Engineer: The target is a bacterial FAS1 domain-containing protein: MTLLRKTALALMMSGLVATPALAGHHEGKDKAVGTIVDVAAGNADFETLVAAVKAAGLVETLSGEGPFTVFAPTDEAFATLPAGTLESLLKPENKDQLVSILTYHVVSGKVKAADVVKMDSATTVNGQSADITVMGDTVRIDGATVTATDIYASNGVIHVIDTVIIPD

The starting nanobody, numbered sequentially like the target, is: QVQLVESGGGLVQPGGSLRLSCAASRSTLSKMVVGWYRQAPGKERESVASHLSKTIILYADSVKGRFTISRDNAKNTVYLQMNSLKPEDTAVYYCTTLNQRVGVRSWGQGTQVTVSS

Predicted starting complex, target first:
């Protein structure tokens, strides 16, 4: 805090401080929040999702420009898969199937909760569409209930779901 | 709630083949995750094959390449084709379903498969 609070700079830290950036902050605020991957990695509820994204080789993709909307299963959501399923999907020989599942949780664009409730379906990055059902205050994507919404990241938005959704 | 009845088990020589069937009633299998588990005497029940969807099908390493799970939604039936059977495949085989929308898992009664020389 000291040198960044030092003057003489009027915040002109061309000299790099450990926190990286000084000038041209178009979406610098988004950098402070971090990408979808950064936000998920910083949340203890998404340890399994982050491990799966890494195993699928999707970190670079989901750290890109986006924008992305991610329907993020919690660790408890992954625990509802049949026993042994997650361990099998994490094996290198099953990577294509893991990618298929994970990209089924991703929609291109920044789709806020207010938009989701108007939709009958969402076309995912997987290429298949997931069904959207709204019953009173409850929103479902396929069979998963959305339990939290509009968690913003620098490159998109996260909605939390209570079950892993599976592409056909 | 779905009810499951397995059939097709029996005694077979090593190298032989069997086709297990699992007929479902009271609910359709479509949109359910289906699978086969087995339990050998003195061992824990283990997953053999899981059919999460048409594109997501998983097998235990011990049966990969020899066993094939499939489903026929028109007949509301799940199959396990077992080829190149080994004595180590001797077990009671159980069909199972998971309805993810309500979190309910159902099991069949099991069918015995015995592979002996």
């Amino acid at each position: 805090m000291t040198l960044l609070r030092k003057t003489a700079l009027a915040l002109m830290m061309s000299g790099l401080v450990a926190t990286p950036a000084l000038a041209g902050h178009h979406e610098g605020k988004d950098k402070a929040v971090g990408t979808i991957v950064d936000v998920a990695a910083g949340n203890a509820d998404f340890e399994t999702l982050v491990a799966a994204v890494k195993a699928a080789g999707l970190v670079e993709t989901l750290s890109g420009e986006g924008p992305f909307t991610v329907f993020a299963p919690t660790d408890e959501a992954f625990a509802t898969l049949p026993a042994g399923t997650l361990e099998s999907l994490l094996k290198p020989e099953n990577k294509d199937q893991l990618v298929s599942i994970l990209t089924y949780h991703v929609v291109s664009g920044k789709v806020k909760a207010a938009d989701v409730v108007k939709m009958d379906s969402a076309t995912t990055v997987n290429g298949q569409s997931a069904d959207i059902t709204v019953m009173g205050d409850t929103v479902r994507i396929d069979g998963a209930t959305v339990t939290a919404t509009d968690i913003y990241a620098s490159n998109g938005v996260i909605h939390v779901i209570d079950t892993v959704i599976i592409p056909d | 709630q779905v009810q499951l009845v397995e059939s097709g088990g029996g005694l077979v020589q090593p190298g032989g083949s069997l086709r297990l069937s699992c007929a479902a009633s009271r609910s359709t299998l479509s949109k359910m995750v289906v699978g086969w588990y087995r339990q050998a005497p003195g061992k824990e029940r283990e997953s053999v094959a899981s059919h999460l969807s048409k594109t997501i099908i998983l097998y235990a390493d011990s049966v990969k390449g020899r066993f094939t799970i499939s489903r026929d939604n028109a007949k509301n039936t799940v199959y396990l084709q077992m080829n190149s059977l080994k004595p180590e495949d001797t077990a009671v085989y159980y069909c199972t379903t998971l309805n993810q929308r309500v979190g309910v898992r159902s099991w069949g009664q099991g069918t015995q498969v015995t592979v002996s020389s």

Analyst: All structures and outcomes here come from computational predictions, with no experiment to confirm them.

Engineer: The binder's Leu58, in CDR2, packs against the target's Thr85 and Leu89. Does binding survive L58F intact?

Analyst: No, predicted binding weakens sharply, and no reliable pose emerges. The ring may be too bulky for this helical patch.

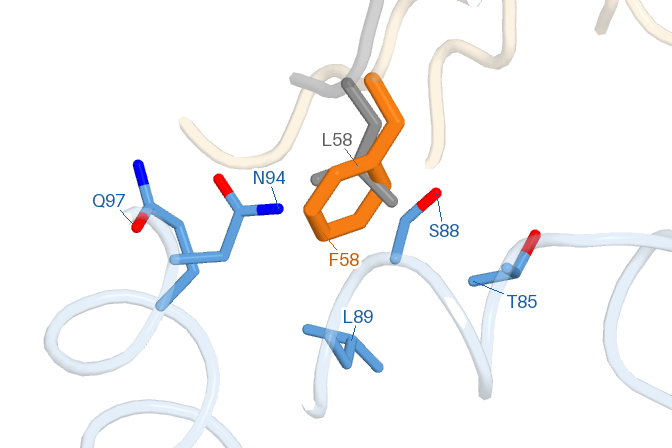
L58F near the target's Thr85 and Leu89, with the old side chain gray, the new one orange and target residues blue. Only one of the repeated predictions is pictured each time, with dashes for its possible hydrogen bonds; the discussion ignores those that don't recur across predictions.

Engineer: Assess whether V33Y with L58N damages binding. The binder's Val33, in CDR1, rests on the target's Pro82, and Leu58 on Thr85 and Leu89.

Analyst: It does; modelled binding suffers badly, leaving no trustworthy pose. Tyrosine could crowd the proline, or polar asparagine could forfeit hydrophobic packing.

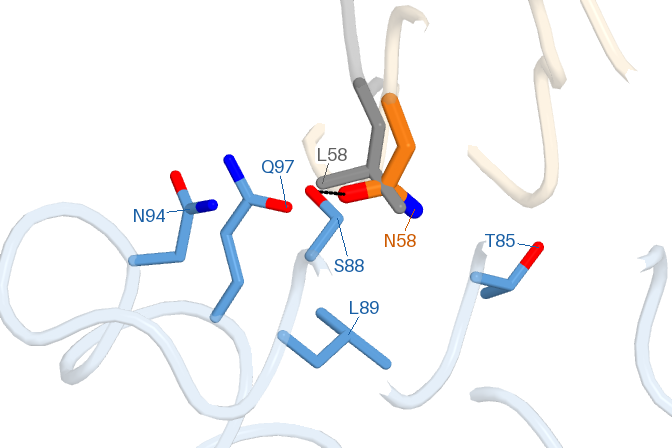
L58N near the target's Thr85 and Leu89.

Engineer: The binder's Arg105, in CDR3, also touches the target's Pro82. How's binding affected by R105I?

Analyst: Positively, in the prediction, so this becomes the current lead. Ile105 makes no lasting target contact, while the binder's Arg101 now meets the target's Gly143. These contacts don't clearly explain the gain.

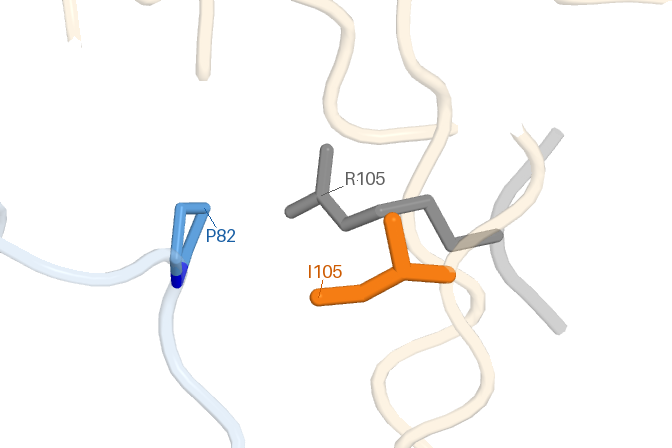
R105I with the target's Pro82.

Engineer: The binder's Thr55, in CDR2, packs on the target's Asp168 and hydrogen-bonds to its backbone. Could you help me understand T55I's effect on recognition?

Analyst: Predicted recognition looks essentially the same, so the lead stands. Ile55 lies against the target's Pro167 and Asp168, perhaps offsetting the lost hydrogen bond. The binder's Arg101 also leaves Gly143.

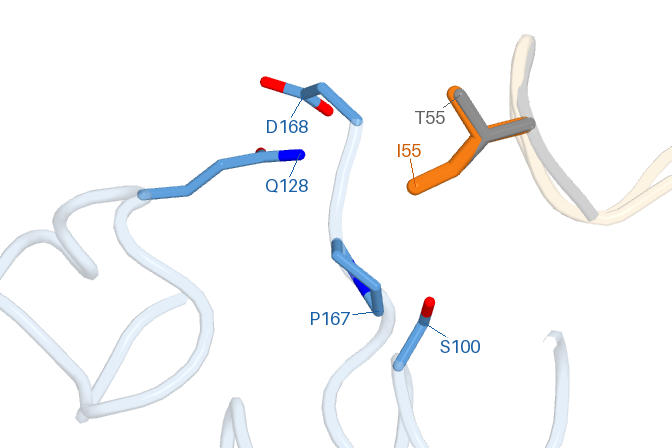
T55I beside the target's Pro167 and Asp168.

Engineer: The binder's Ser53, in CDR2, hydrogen-bonds to the target's Pro167 backbone and touches Asp168. Would S53K hurt how it sticks?

Analyst: Yes, it's predicted to hurt greatly, with no dependable pose. Lysine might seem suited to a nearby aspartate, but probably cannot replace serine's short, close-fitting hydroxyl.

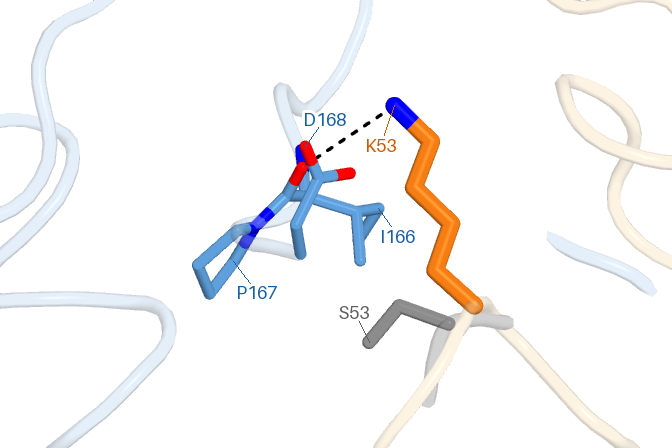
S53K near the target's Pro167 and Asp168.

Engineer: Does binding survive S53I with K54I? The binder's Ser53 has that backbone bond, while Lys54 only grazes the target's Asp168.

Analyst: No, computed binding falls steeply, and the placement becomes uncertain. Removing the hydroxyl is a plausible cause, though this variant cannot separate the substitutions.

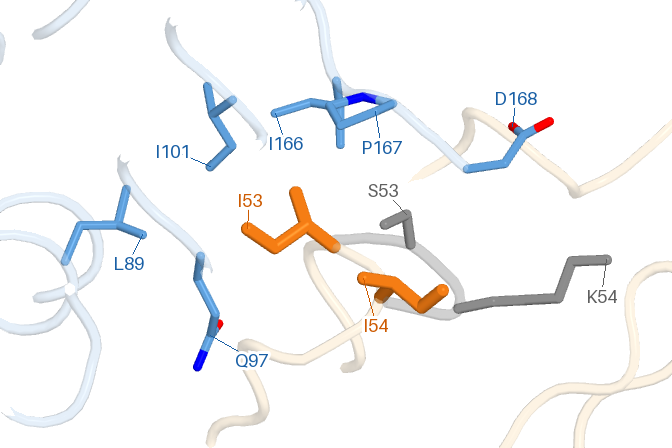
S53I and K54I near the target's Pro167 and Asp168.

Engineer: Assess whether S53L alone, at that same contact with the target's Pro167 and Asp168, damages binding.

Analyst: It does; predicted binding suffers heavily, again without a credible pose. Since leucine and lysine both fare poorly, size or the missing hydroxyl probably matters more than charge.

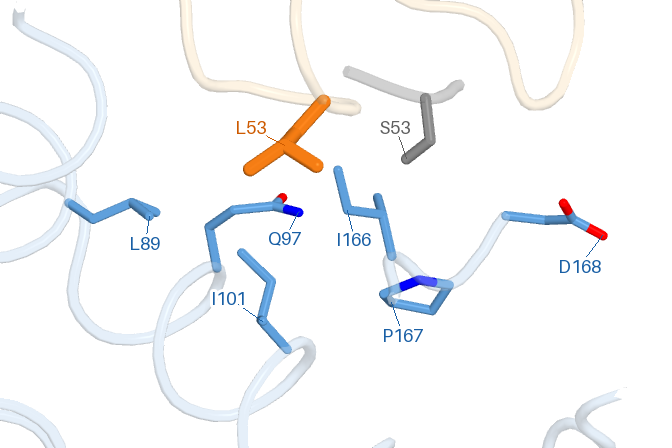
S53L near the target's Pro167 and Asp168.

Engineer: In the current lead, CDR3's Gln100 hydrogen-bonds to the target's Val164 backbone. How's binding affected by Q100Y?

Analyst: Negatively, by the prediction, so we keep the lead. Tyr100 only brushes the target's Thr163 and Val164, apparently giving up the bond without gaining useful packing.

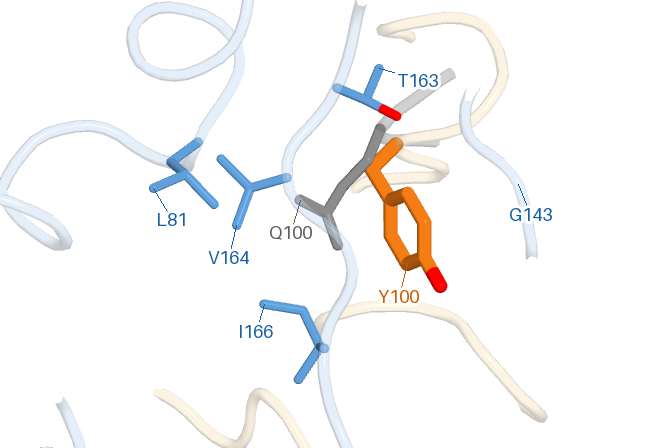
Q100Y near the target's Thr163 and Val164.

Engineer: What do S53R and I56S together do to recognition? The binder's Ser53 bonds to the target's Pro167, and CDR2's Ile56 packs against its Gln97 and Ile101.

Analyst: Modelled recognition suffers severely, and no convincing pose remains. Arginine removes the hydroxyl at 53 and serine removes hydrophobic bulk at 56; either could be responsible.

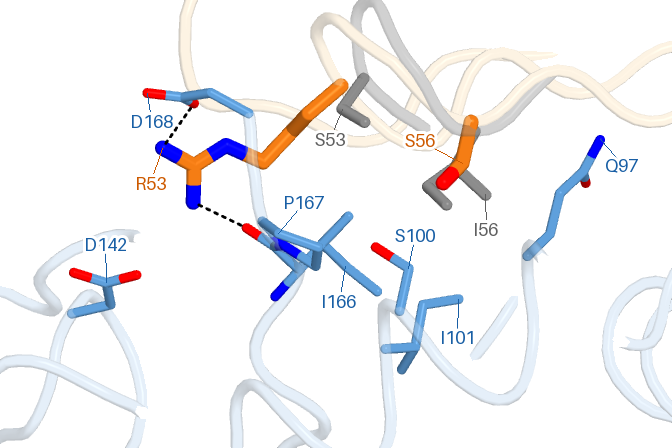
S53R and I56S near the target's Gln97, Ile101 and Pro167.

Engineer: The binder's Gly103, in CDR3, has no regular contact with the target. Would G103R hurt?

Analyst: No, it's predicted to help, actually, and becomes the current lead. Arg103 packs against the target's Thr80 and Asp162, forming a salt bridge with Asp162 and a hydrogen bond to its backbone. The long, positive side chain likely recruits an acidic site that glycine cannot reach.

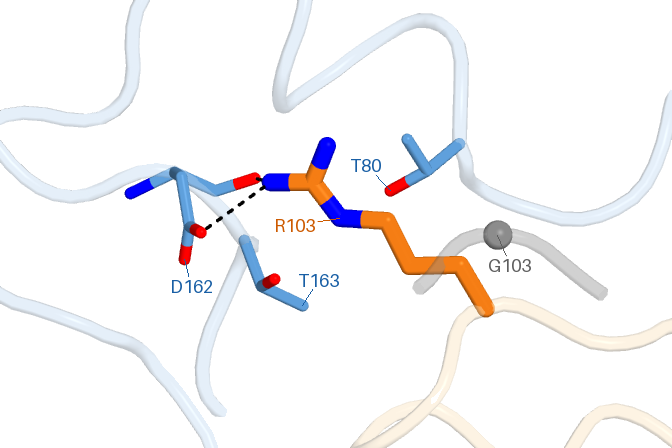
G103R with the target's Thr80 and Asp162.

Engineer: Does binding survive I56F with R103G? The binder's Ile56 now touches the target's Gln97, Ile101 and Ile166, and Arg103 holds Thr80 and Asp162.

Analyst: No, predicted binding drops drastically, with no reliable pose. An earlier lead differs from this variant only at 56 and docks with Gly103, which suggests that the phenylalanine fits poorly.

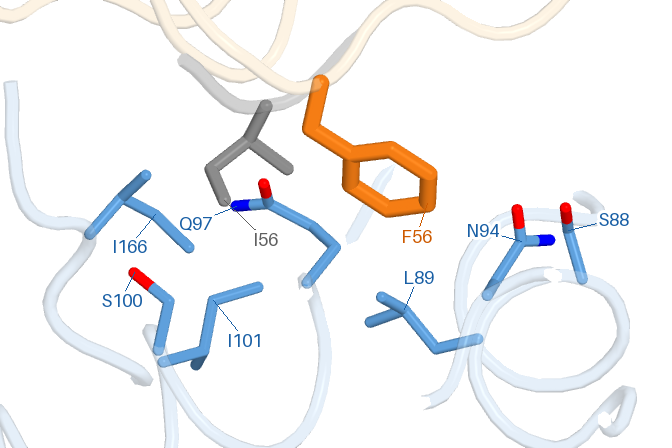
I56F near the target's Gln97, Ile101 and Ile166.

Engineer: Assess whether T55S with L98H damages binding. The binder's Thr55 bonds to the target's Asp168 backbone, and CDR3's Leu98 rests on Pro82.

Analyst: It doesn't; computed binding improves, and both enter the current lead. Ser55 keeps the hydrogen bond. His98 packs along the target's Thr80, Leu81 and Pro82 and bonds to the Thr80 backbone. That wider contact may help, though neither substitution appears alone.

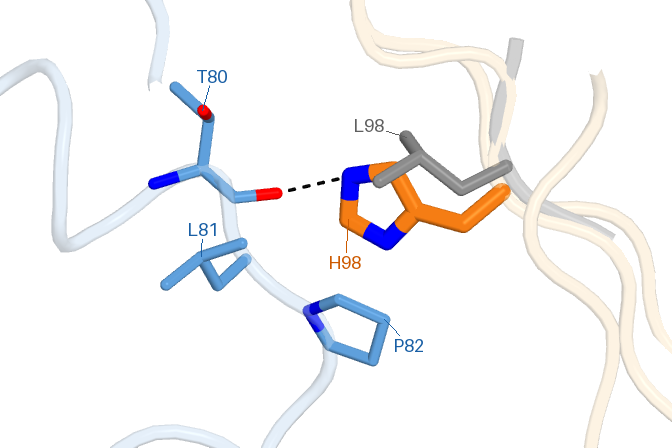
L98H with the target's Thr80, Leu81 and Pro82.

Engineer: How's binding affected by S53D with Y59W? The binder's Ser53 sits against the target's Pro167 and Asp168, while CDR2's Tyr59 skims Ser88.

Analyst: Very negatively, in the prediction, and the pose is unresolved. Aspartate cannot normally donate serine's hydrogen bond and may repel Asp168, but tryptophan's bulk could contribute too.

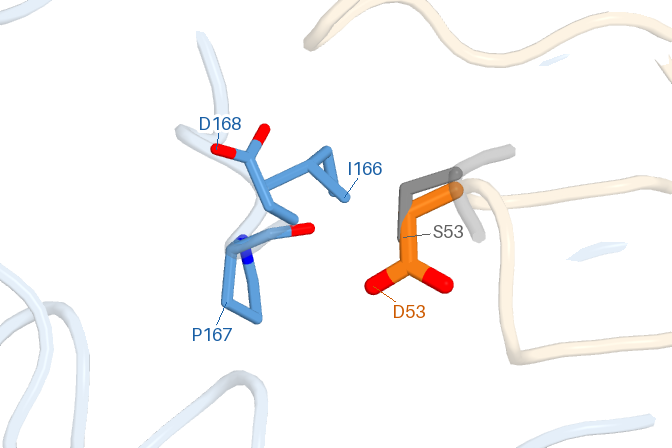
S53D near the target's Pro167 and Asp168.

Engineer: The binder's Gln100 now bonds to the target's Thr80 and touches Thr163, while its Arg101 sits near the target's similarly charged Arg140. Help me understand how Q100L with R101P affects recognition.

Analyst: Predicted recognition improves, making this the current lead. Leu100 packs against the target's Leu81, and Pro101 against Gly143 and Thr163. Hydrophobic packing, less repulsion or a stiffer loop might each contribute. The gain comes despite the binder's His98 losing the target's Thr80, and Ile56 losing Ile166.

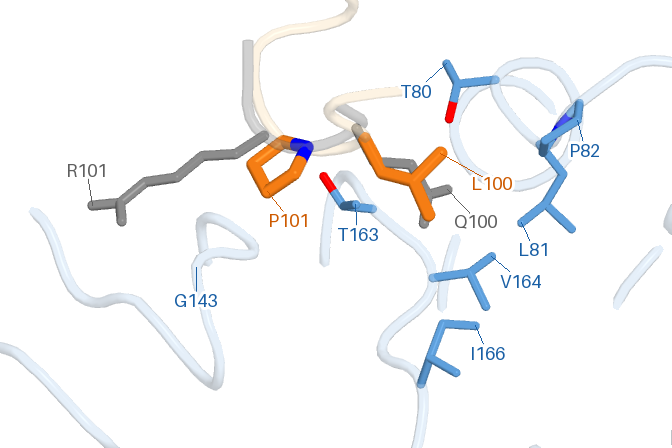
Q100L and R101P with the target's Leu81, Gly143 and Thr163.

Engineer: Would V33I hurt, where the binder's Val33 meets the target's Pro82?

Analyst: No, the prediction shows no real effect, and the lead stays. Ile33 still touches Pro82, so an extra carbon seems tolerable. The target's Thr163 swaps partners from the binder's Pro101 to Leu100.

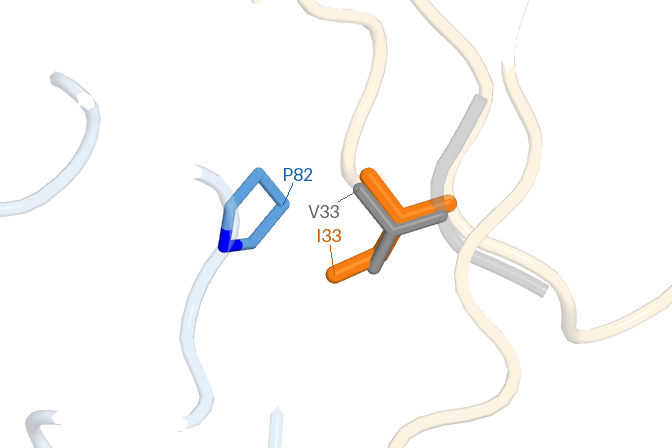
V33I beside the target's Pro82.

Engineer: Does binding survive K54R with N99D? The binder's Lys54 now packs on the target's Asp168, and CDR3's Asn99 has no stable target contact.

Analyst: Yes, it's predicted to stay intact, though neither substitution is carried forward. Arg54 keeps the positive charge but only grazes Asp168, and Asp99 stays clear. Both positions seem peripheral.

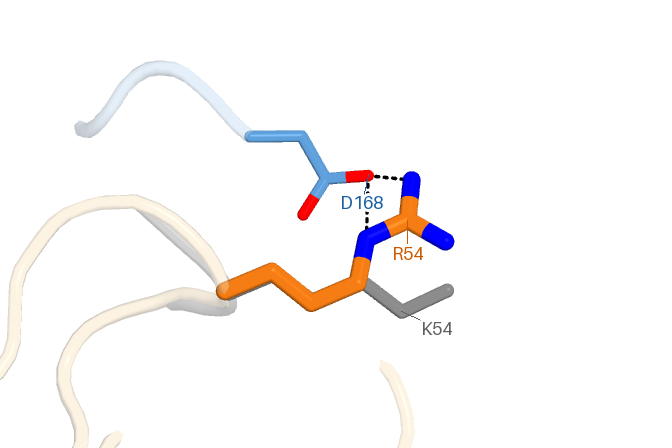
K54R near the target's Asp168.

Engineer: Assess whether S55R with H98F damages binding. The binder's Ser55 bonds to the target's Asp168 backbone, and His98 rests on Pro82.

Analyst: It does; modelled binding suffers greatly. Arg55 loses the bond and merely brushes the target's Gln97, Gln128 and Asp168. Phe98 keeps Pro82, but the binder's Val33 loses it, and Pro101 leaves the target's Thr163. Isoleucine is tolerated at 55 without that bond, so arginine's length or charge, or the new ring at 98, seems a likelier cause.

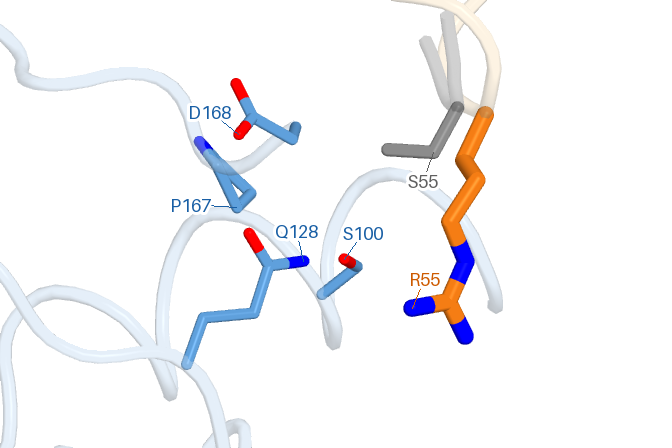
S55R near the target's Gln128 and Asp168.

Engineer: The binder's Ile56 now packs against the target's Gln97, Ile101 and Pro167. How's binding affected by I56T?

Analyst: Negatively, as predicted binding weakens. Thr56 retains only Gln97, probably being too small and polar to cover the hydrophobic pair.

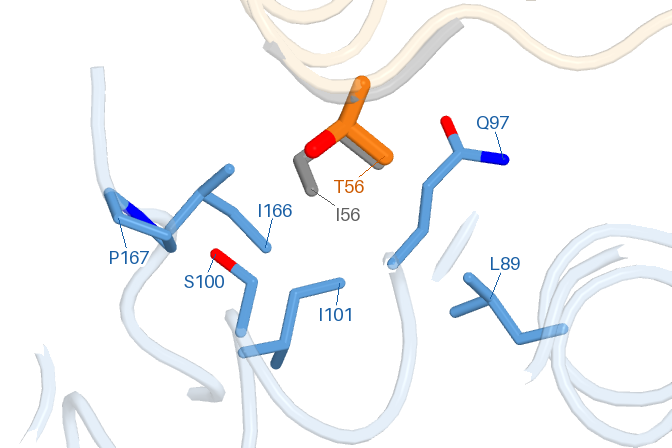
I56T near the target's Gln97, Ile101 and Pro167.

Engineer: Which design comes out best overall?

Analyst: The current lead, carrying T55S, L98H, Q100L, R101P, G103R and R105I. It has a confident modelled interface and is predicted to bind far better than the start: QVQLVESGGGLVQPGGSLRLSCAASRSTLSKMVVGWYRQAPGKERESVASHLSKSIILYADSVKGRFTISRDNAKNTVYLQMNSLKPEDTAVYYCTTHNLPVRVISWGQGTQVTVSS

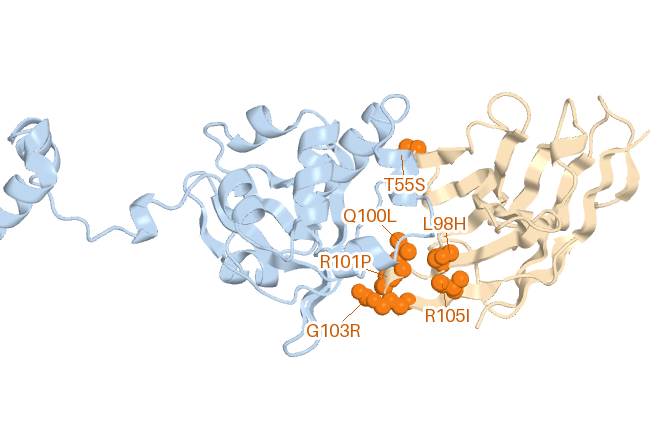
The final complex, with the target pale blue, the binder pale orange and substituted side chains as orange spheres.

Engineer: What does this target want from a binder?

Analyst: The predictions favor a largely preserved CDR2. That means Ser53's small hydroxyl at the target's Pro167 backbone, and medium aliphatic side chains at 56 and 58, against the target's Ile101 and Leu89 respectively. Position 55 accepts serine, threonine or isoleucine.

Several unvaried contacts also support the interface. The binder's Leu52 packs on the target's Thr85 and Ile166, Ile57's backbone bonds to Gln97, and framework residues Asp61 and Lys64 form salt bridges with the target's Lys91 and Glu93.

CDR3 offers the most room for predicted gains: arginine at 103 facing the target's Asp162, isoleucine replacing arginine at 105, and, as parts of paired substitutions, His98 on the target's Pro82, Leu100 on Leu81 and Pro101 on Gly143 and Thr163. The predictions argue against larger side chains at binder position 53, phenylalanine at 56 or 58, small polar residues at 56 and tyrosine at 100.